Mutations in a minibinder against a rhodanese-like domain

The binder covers a surface formed by the edge of the target's β-sheet and the helices and loops beside it, where hydrophobic side chains lie among charged ones. The target is a rhodanese-like domain-containing protein from a Chitinophagales bacterium, possibly a single domain of it, and the binder has 74 residues. Every structure and outcome described here is computed, not measured.

Target sequence: MNTMIPSITLHELKNLLEKDHEKVLLIDVRSKEEFETQHIPGAVNIPASELKELEQNSTERKTIVTICNHGGNRSQNAAQAFRDSGAKNSHYLEGGTAGWFDQETKVSSIH

Starting binder sequence: PPREVLVDEVITALGTGYTAVDEDGEPVRLAVRALERDENGRRVAIVVLLIRKRLRTATYRIEGRRLVFVREDR

Predicted starting complex, target first:
């Protein structure tokens, strides 16, 4: 019965970015070091520790997509923190950074 | 969002954040999502700002290391 959508797929994210990238905020909640090594283009790095105790911003209308390595607990908890602060369009990215770059390289015949 | 932001270096790249200060001298963390030109050919940046635990997205006109507020994006 949960009417909230806590996640977004890689396919859905790519579609949103193609149609209306200004409506999406990509928040990479990994460490600075992980972000600097590789990150989804357009993402901003705000480590999960900095997202505790977010202040209310009920006017946020963009879809916030939180990103970790594989869509694990850091990104899920961050999306919940944004939702708790009033940003109800917050989702975590299924597959995370690894999924994004794996899909970007697309399966090719390695024969 | 601040009316003006002074960045430590000229903005040339996307993704990674820049260190900046607002008109009150308070630190601002910002990252550039997009670099574009407006109808008059002037460079603008669409930035994400984290200001005292609140997230904002805004468009700024780039004037060297000074960013001048144009609008908040919704």
């Amino acid at each position: 019965m949960n009417t909230m959508i806590p996640s977004i797929t890689l396919h859905e994210l790519k579609n949103l970015l193609e149609k209306d990238h200004e409506k999406v905020l990509l928040i990479d909640v990994r460490s600075k070091e992980e972000f600097e090594t590789q990150h989804i283009p357009g993402a901003v790095n705000i480590p999960a520790s900095e997202l505790k105790e977010l202040e209310q911003n009920s006017t946020e209308r963009k879809t916030i997509v939180t990103i970790c390595n594989h869509g694990g607990n850091r990104s899920q908890n961050a999306a919940q923190a944004f939702r708790d602060s009033g940003a109800k369009n917050s989702h975590y990215l299924e597959g995370g950074t690894a999924g994004w770059f794996d899909q970007e390289t697309k399966v090719s015949s390695i024969h | 969002p601040p009316r003006e932001v002074l960045v430590d270096e000229v903005i040339t790249a996307l993704g990674t954040g820049y260190t900046a200060v607002d008109e009150d001298g308070e630190p601002v963390r910002l990252a550039v999502r997009a670099l574009e030109r407006d109808e008059n050919g002037r460079r603008v940046a669409i930035v994400v700002l984290l200001i005292r635990k609140r997230l904002r997205t805004a468009t700024y006109r780039i004037e060297g290391r000074r960013l001048v507020f144009v609008r908040e994006d919704r």

In the starting model, A31 and V48 of the binder rest on target V44, and binder R29 forms a salt bridge with target E50. All mutations are in the binder. Each mutant is built from the running best and compared with it, beginning with the starting design.

The first mutant changes R to D at position 52, a loop site where the arginine only grazes target E55. It ranks lower. No reliable pose emerges, but a new negative charge near the target's E53 and E55 is plausibly unwelcome.

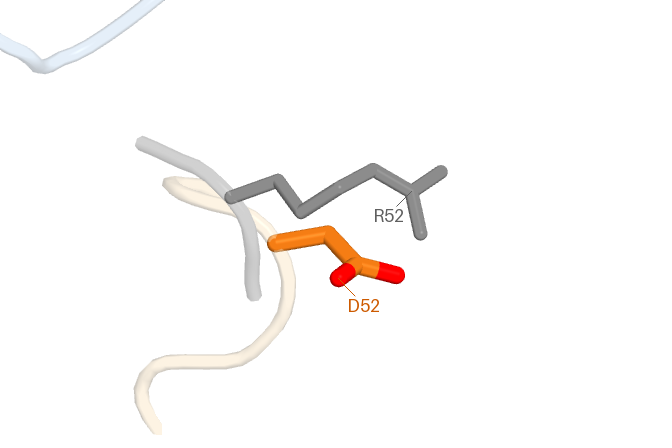
R to D at position 52, with no target residue near enough to draw; close-ups show the old side chain in gray, the new in orange and target residues in blue. Each close-up shows one of several predicted models, with close polar atoms joined by dashes; the discussion ignores those that don't recur across predictions.

The next mutation is L to F at position 50, in strand 4, where leucine lightly touches target I46 and E50. A weaker binder is expected. Its placement is uncertain, so poor accommodation of the rigid ring is only a guess.

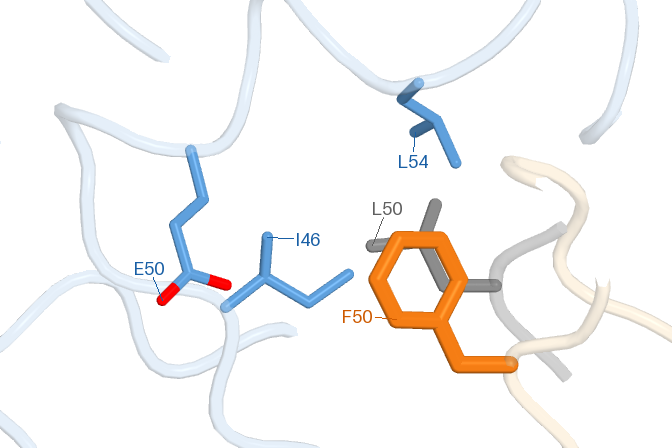
L to F at position 50, with target I46, E50 and L54.

R to V at position 56, in strand 5, is paired with D to P at position 73, in strand 6. Neither original residue keeps a steady contact with the target. The pair ranks lower and has no dependable pose. Contacts do not explain this, although proline lacks an amide hydrogen and can disturb a strand.

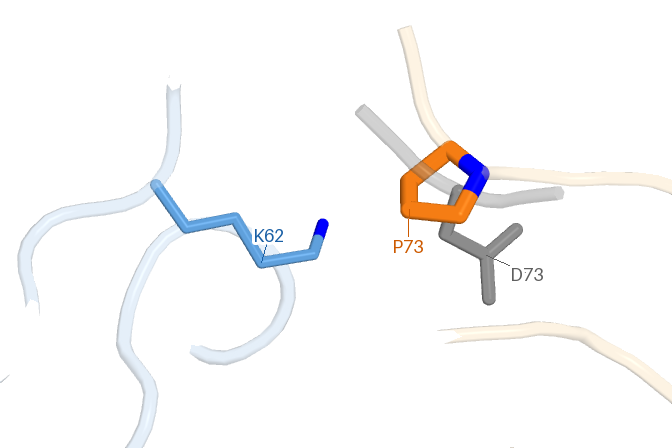
D to P at position 73, laid onto the earlier design's pose, with target K62.

Another mutant combines R to F at position 33 with R to E at position 74. R33, in strand 3, hydrogen-bonds to the backbone of target H21 and V24 and lies against L25, while the terminal R74 brushes target T59 and K62. The result ranks lower, and the model cannot place it with confidence. Phenylalanine cannot make arginine's side-chain hydrogen bonds, but either mutation could be responsible.

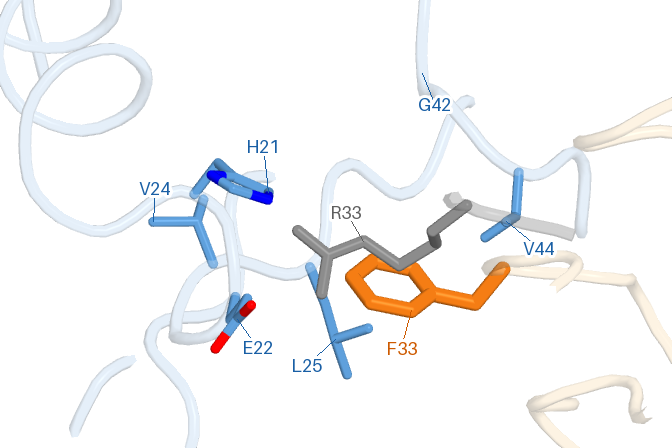
R to F at position 33, with target H21, V24, L25 and V44.

R to W at position 33 replaces the same arginine, together with K to E at position 53. The loop residue K53 lies against target E53 and L54, forms a salt bridge with E53 and pairs its backbone with that of E55. This mutant is expected to be a much weaker binder. No trustworthy pose is found. Charge reversal beside the target's glutamates is a likely cost, and the bulky tryptophan may add to it.

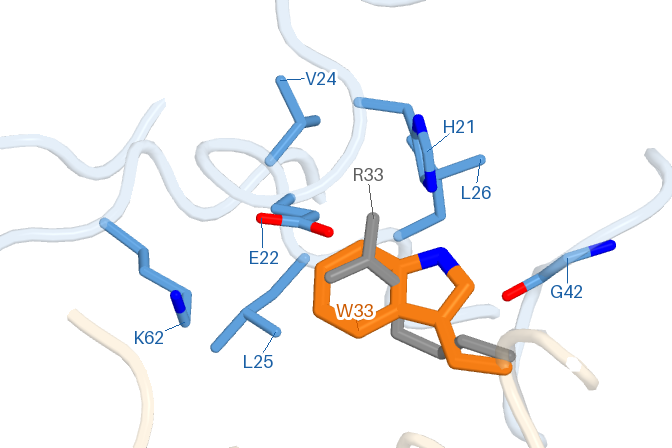
R to W at position 33, laid onto the earlier design's pose, with target H21, V24, L25 and K62.

R to A at position 33 removes the side chain that reaches target H21, V24 and L25, and V to I at position 48 enlarges the strand 4 residue resting on target V44. The combination ranks lower. Without a settled pose, lost hydrogen bonds cannot be distinguished from crowding at V44.

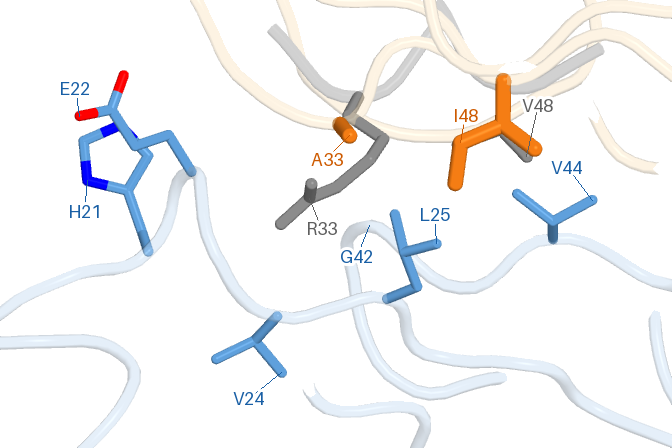
R to A at position 33 and V to I at position 48, with target H21, V24, L25 and V44.

G to P at position 17 alters a loop residue with no steady target contact, and K to R at position 53 alters the lysine that meets target E53, L54 and E55. The mutant ranks much higher and becomes the running best, carrying both mutations forward. P17 lies against target K32 and N45. R53 retains the packing and the backbone bond to E55, though not the salt bridge with E53. Proline may stiffen the loop while adding contact, but the two contributions are not separated.

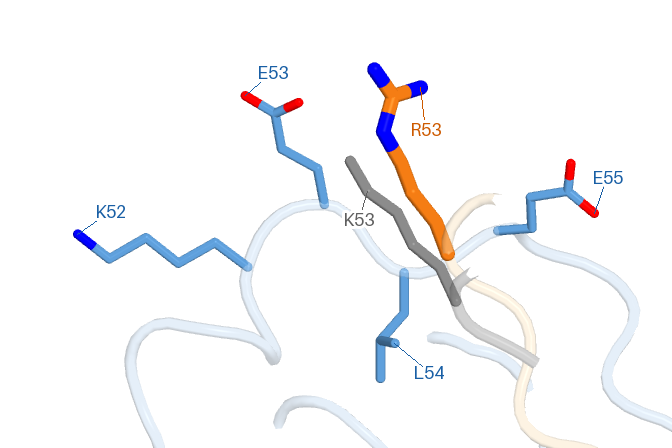
K to R at position 53, with target K52, E53, L54 and E55.

Next come V to W at position 32, in strand 3, and R to K at position 74. V32 makes only slight contact with target V44, and the backbone of R74 now hydrogen-bonds to target K62. A much weaker binder is predicted, with no reliable pose. Tryptophan is the more drastic substitution and may not fit, though it is not tested alone.

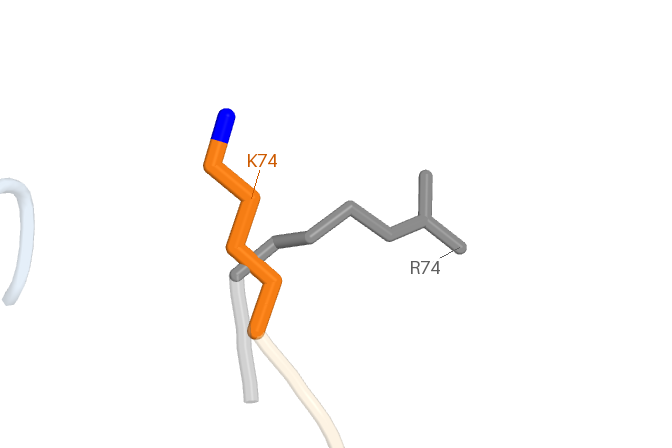
R to K at position 74, with no target residue near enough to draw.

G to M at position 15 and P to Q at position 17 fall in one loop. G15 makes a backbone-to-backbone hydrogen bond with target N45, and P17 touches K32 and N45. This mutant ranks much lower. The binder shifts, with M15 meeting target H39 and P41, and Q17 lying on F35, V44 and N45 and bonding to the N45 backbone. Binder V48 loses target V44. The new contacts apparently do not make up for the displaced loop, whose earlier shape may need glycine.

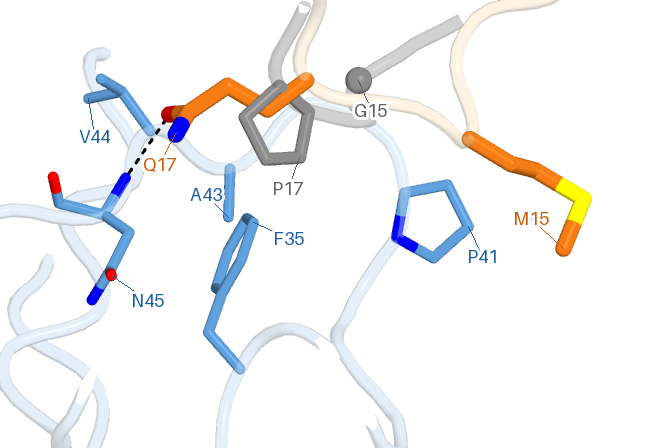
G to M at position 15 and P to Q at position 17, with the old binder laid onto the new pose near target F35, P41, V44 and N45.

R to Q at position 33 is tested alone. In the running best, the arginine bonds to the backbone of target H21 and V24, rests on L25 and V44, and sits near the like-charged K62. The mutant is expected to be a much weaker binder. Q33 keeps only the bond to V24, and the pose moves. Binder G15 and P17 both lose target N45, so the cost may lie in that rearrangement more than at position 33 itself.

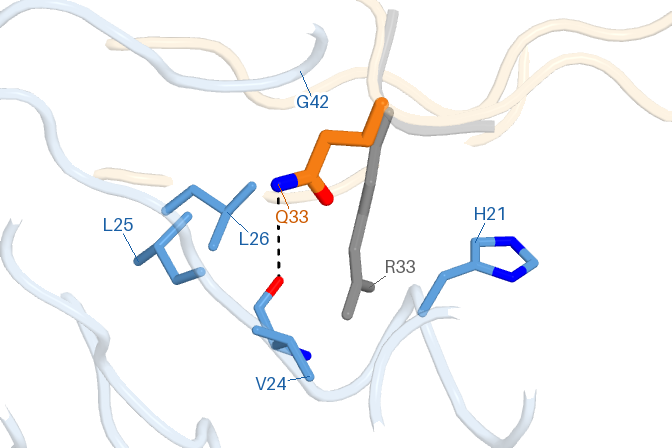
R to Q at position 33, with the old binder laid onto the new pose near target H21, V24 and L25.

P to F at position 17 replaces the proline that touches target K32 and N45. The mutant ranks higher and takes over as the running best. F17 settles on target V44 and I46, and covering these hydrophobic side chains with an aromatic ring probably accounts for the gain. Binder L55 also gains target I46 and L54, and R53 forms a salt bridge with target E55, while the bridge from R29 to target E50 is lost.

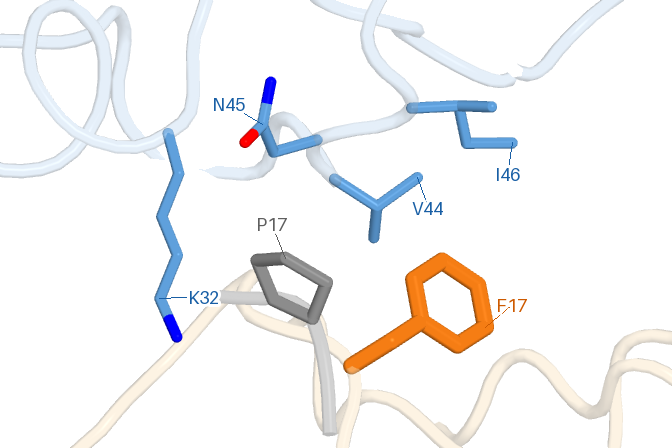
P to F at position 17, with target K32, V44, N45 and I46.

L to D at position 55 changes a strand 5 residue that nestles against target L25, I46 and L54. It ranks much lower, and no convincing pose remains. A short, charged side chain is probably costly to bury in this hydrophobic patch.

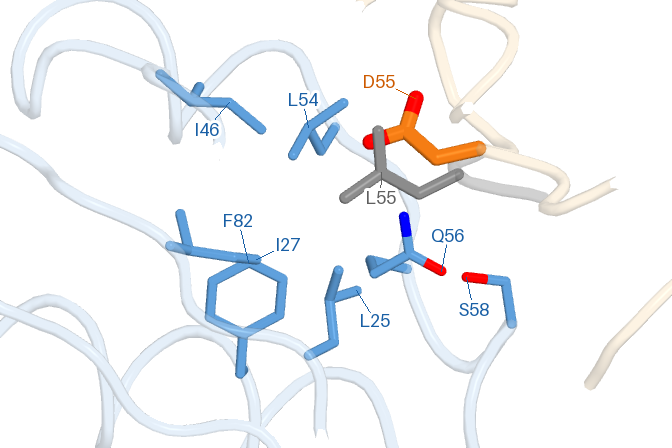
L to D at position 55, laid onto the earlier design's pose, with target L25, I46, L54 and F82.

L to W at position 14 accompanies F to N at position 17. The loop residue L14 skims target F35 and H39, and F17 covers V44 and I46. The prediction is for a much weaker binder. In a shifted pose, W14 just reaches target P41, while N17 touches F35 and bonds to the backbone of A43 and N45. Binder G15 trades its backbone partner, target N45, for G42. Losing the aromatic cover is a likely cause, though tryptophan may also displace the loop.

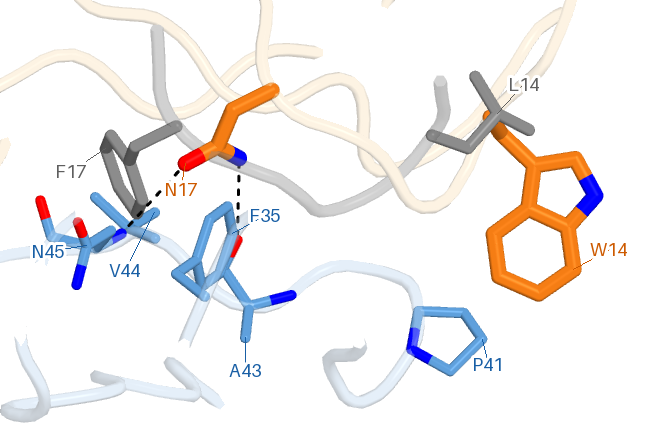
F to N at position 17 and L to W at position 14, with the old binder laid onto the new pose near target F35, P41, A43 and N45.

F to S at position 17 and L to I at position 55 alter two residues that share target I46, with F17 also touching V44 and L55 touching L25 and L54. The mutant ranks lower. S17 bonds to the backbone of target N45, and I55 contacts L54 and F82. Neither now covers I46, which may outweigh the restored salt bridge between binder R29 and target E50.

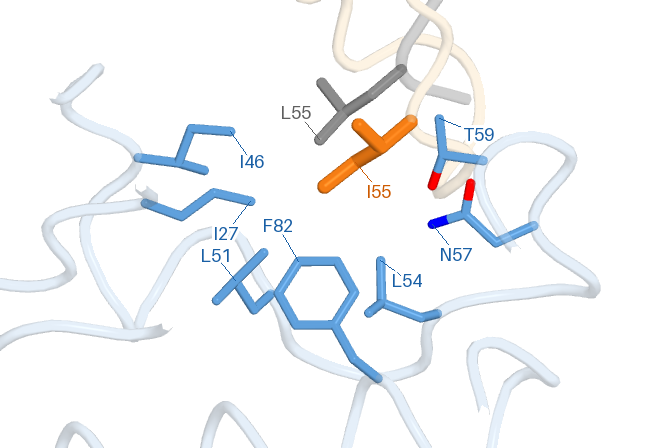
L to I at position 55, with target I27, I46, L54 and F82.

E to K at position 36 reverses a charge in strand 3 that has only a glancing contact with target H21. The ranking is essentially unchanged, and the mutation is not kept. K36 brushes target H21 and E22, probably too lightly for its charge to matter. Elsewhere, binder R54 gains a salt bridge with target E55.

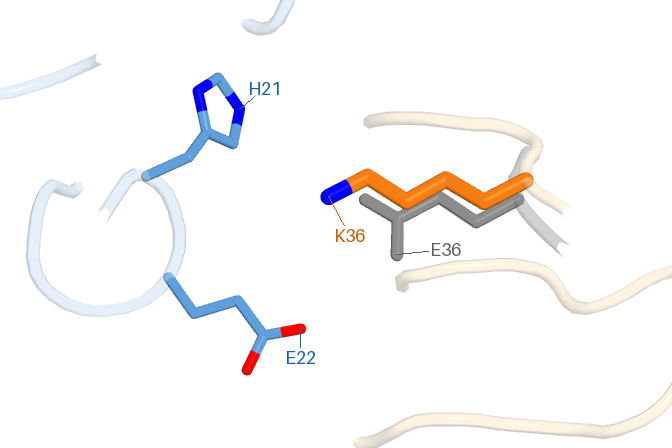
E to K at position 36, with target H21 and E22.

R to A at position 33 is now combined with R to N at position 74. At this stage R33 holds just a hydrogen bond to the backbone of target V24, and R74 grazes target R61 and K62. This mutant is expected to be a stronger binder, and both mutations enter the running best. A33 lightly touches target G42 and V44, and N74 stays near R61 and K62. Removing positive charge near those basic residues may help, but neither mutation is isolated. The bridge from binder R54 to target E55 appears here too, though it came with no gain in the preceding mutant. Alanine at 33 was earlier part of a lower-ranking pair, so its partner mutation or the surrounding interface probably matters.

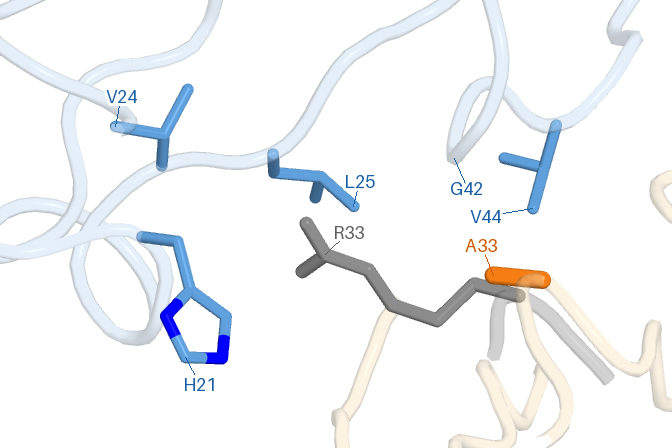
R to A at position 33, with target V24, L25, G42 and V44.

E to D at position 36 is paired with L to F at position 50. E36 skims target H21, and L50 now rests on target L54. The pair ranks lower and is set aside. D36 has no steady contact, while F50 lies against target E53 and L54. Since phenylalanine here also ranked lower alone, the ring is the likelier cause, though its contacts do not show why.

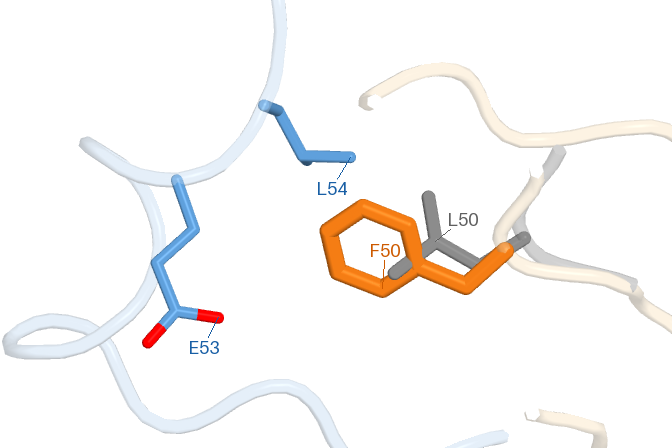
L to F at position 50, with target E53 and L54.

The overall best design differs from the start by G to F at position 17, R to A at position 33, K to R at position 53 and R to N at position 74. It ranks much higher than the start, and its interface is predicted with confidence.

Best binder sequence: PPREVLVDEVITALGTFYTAVDEDGEPVRLAVAALERDENGRRVAIVVLLIRRRLRTATYRIEGRRLVFVREDN

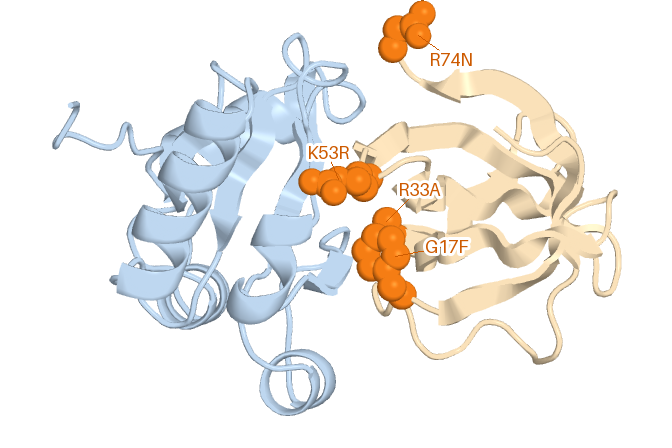
The whole final complex, with the target in pale blue, the binder in pale orange and side chains that differ from the start as orange spheres.

The predictions favor hydrophobic cover over target L25, V44, I46 and L54. The binder supplies it with an aromatic ring at position 17, leucines at 50 and 55, and the smaller A31 and V48. The clearest evidence is for phenylalanine at 17 and against aspartate at 55. Two backbone pairings flank this patch, binder G15 with target N45 and binder R53 with target E55, and the mutants that shift the pose away from the first rank much lower.

The models also favor positive residues at binder positions 52 to 54, near target E53 and E55. Alanine at 33 and a neutral residue at 74 are supported only together, and charge at 36 appears to matter little. The predictions argue against acidic residues at 52, 53 or 55, phenylalanine at 50 and glutamine at 33. They also disfavor polar residues at 17 and bulky ones at 14, 15, 32 or 33, although these appear only in double mutants.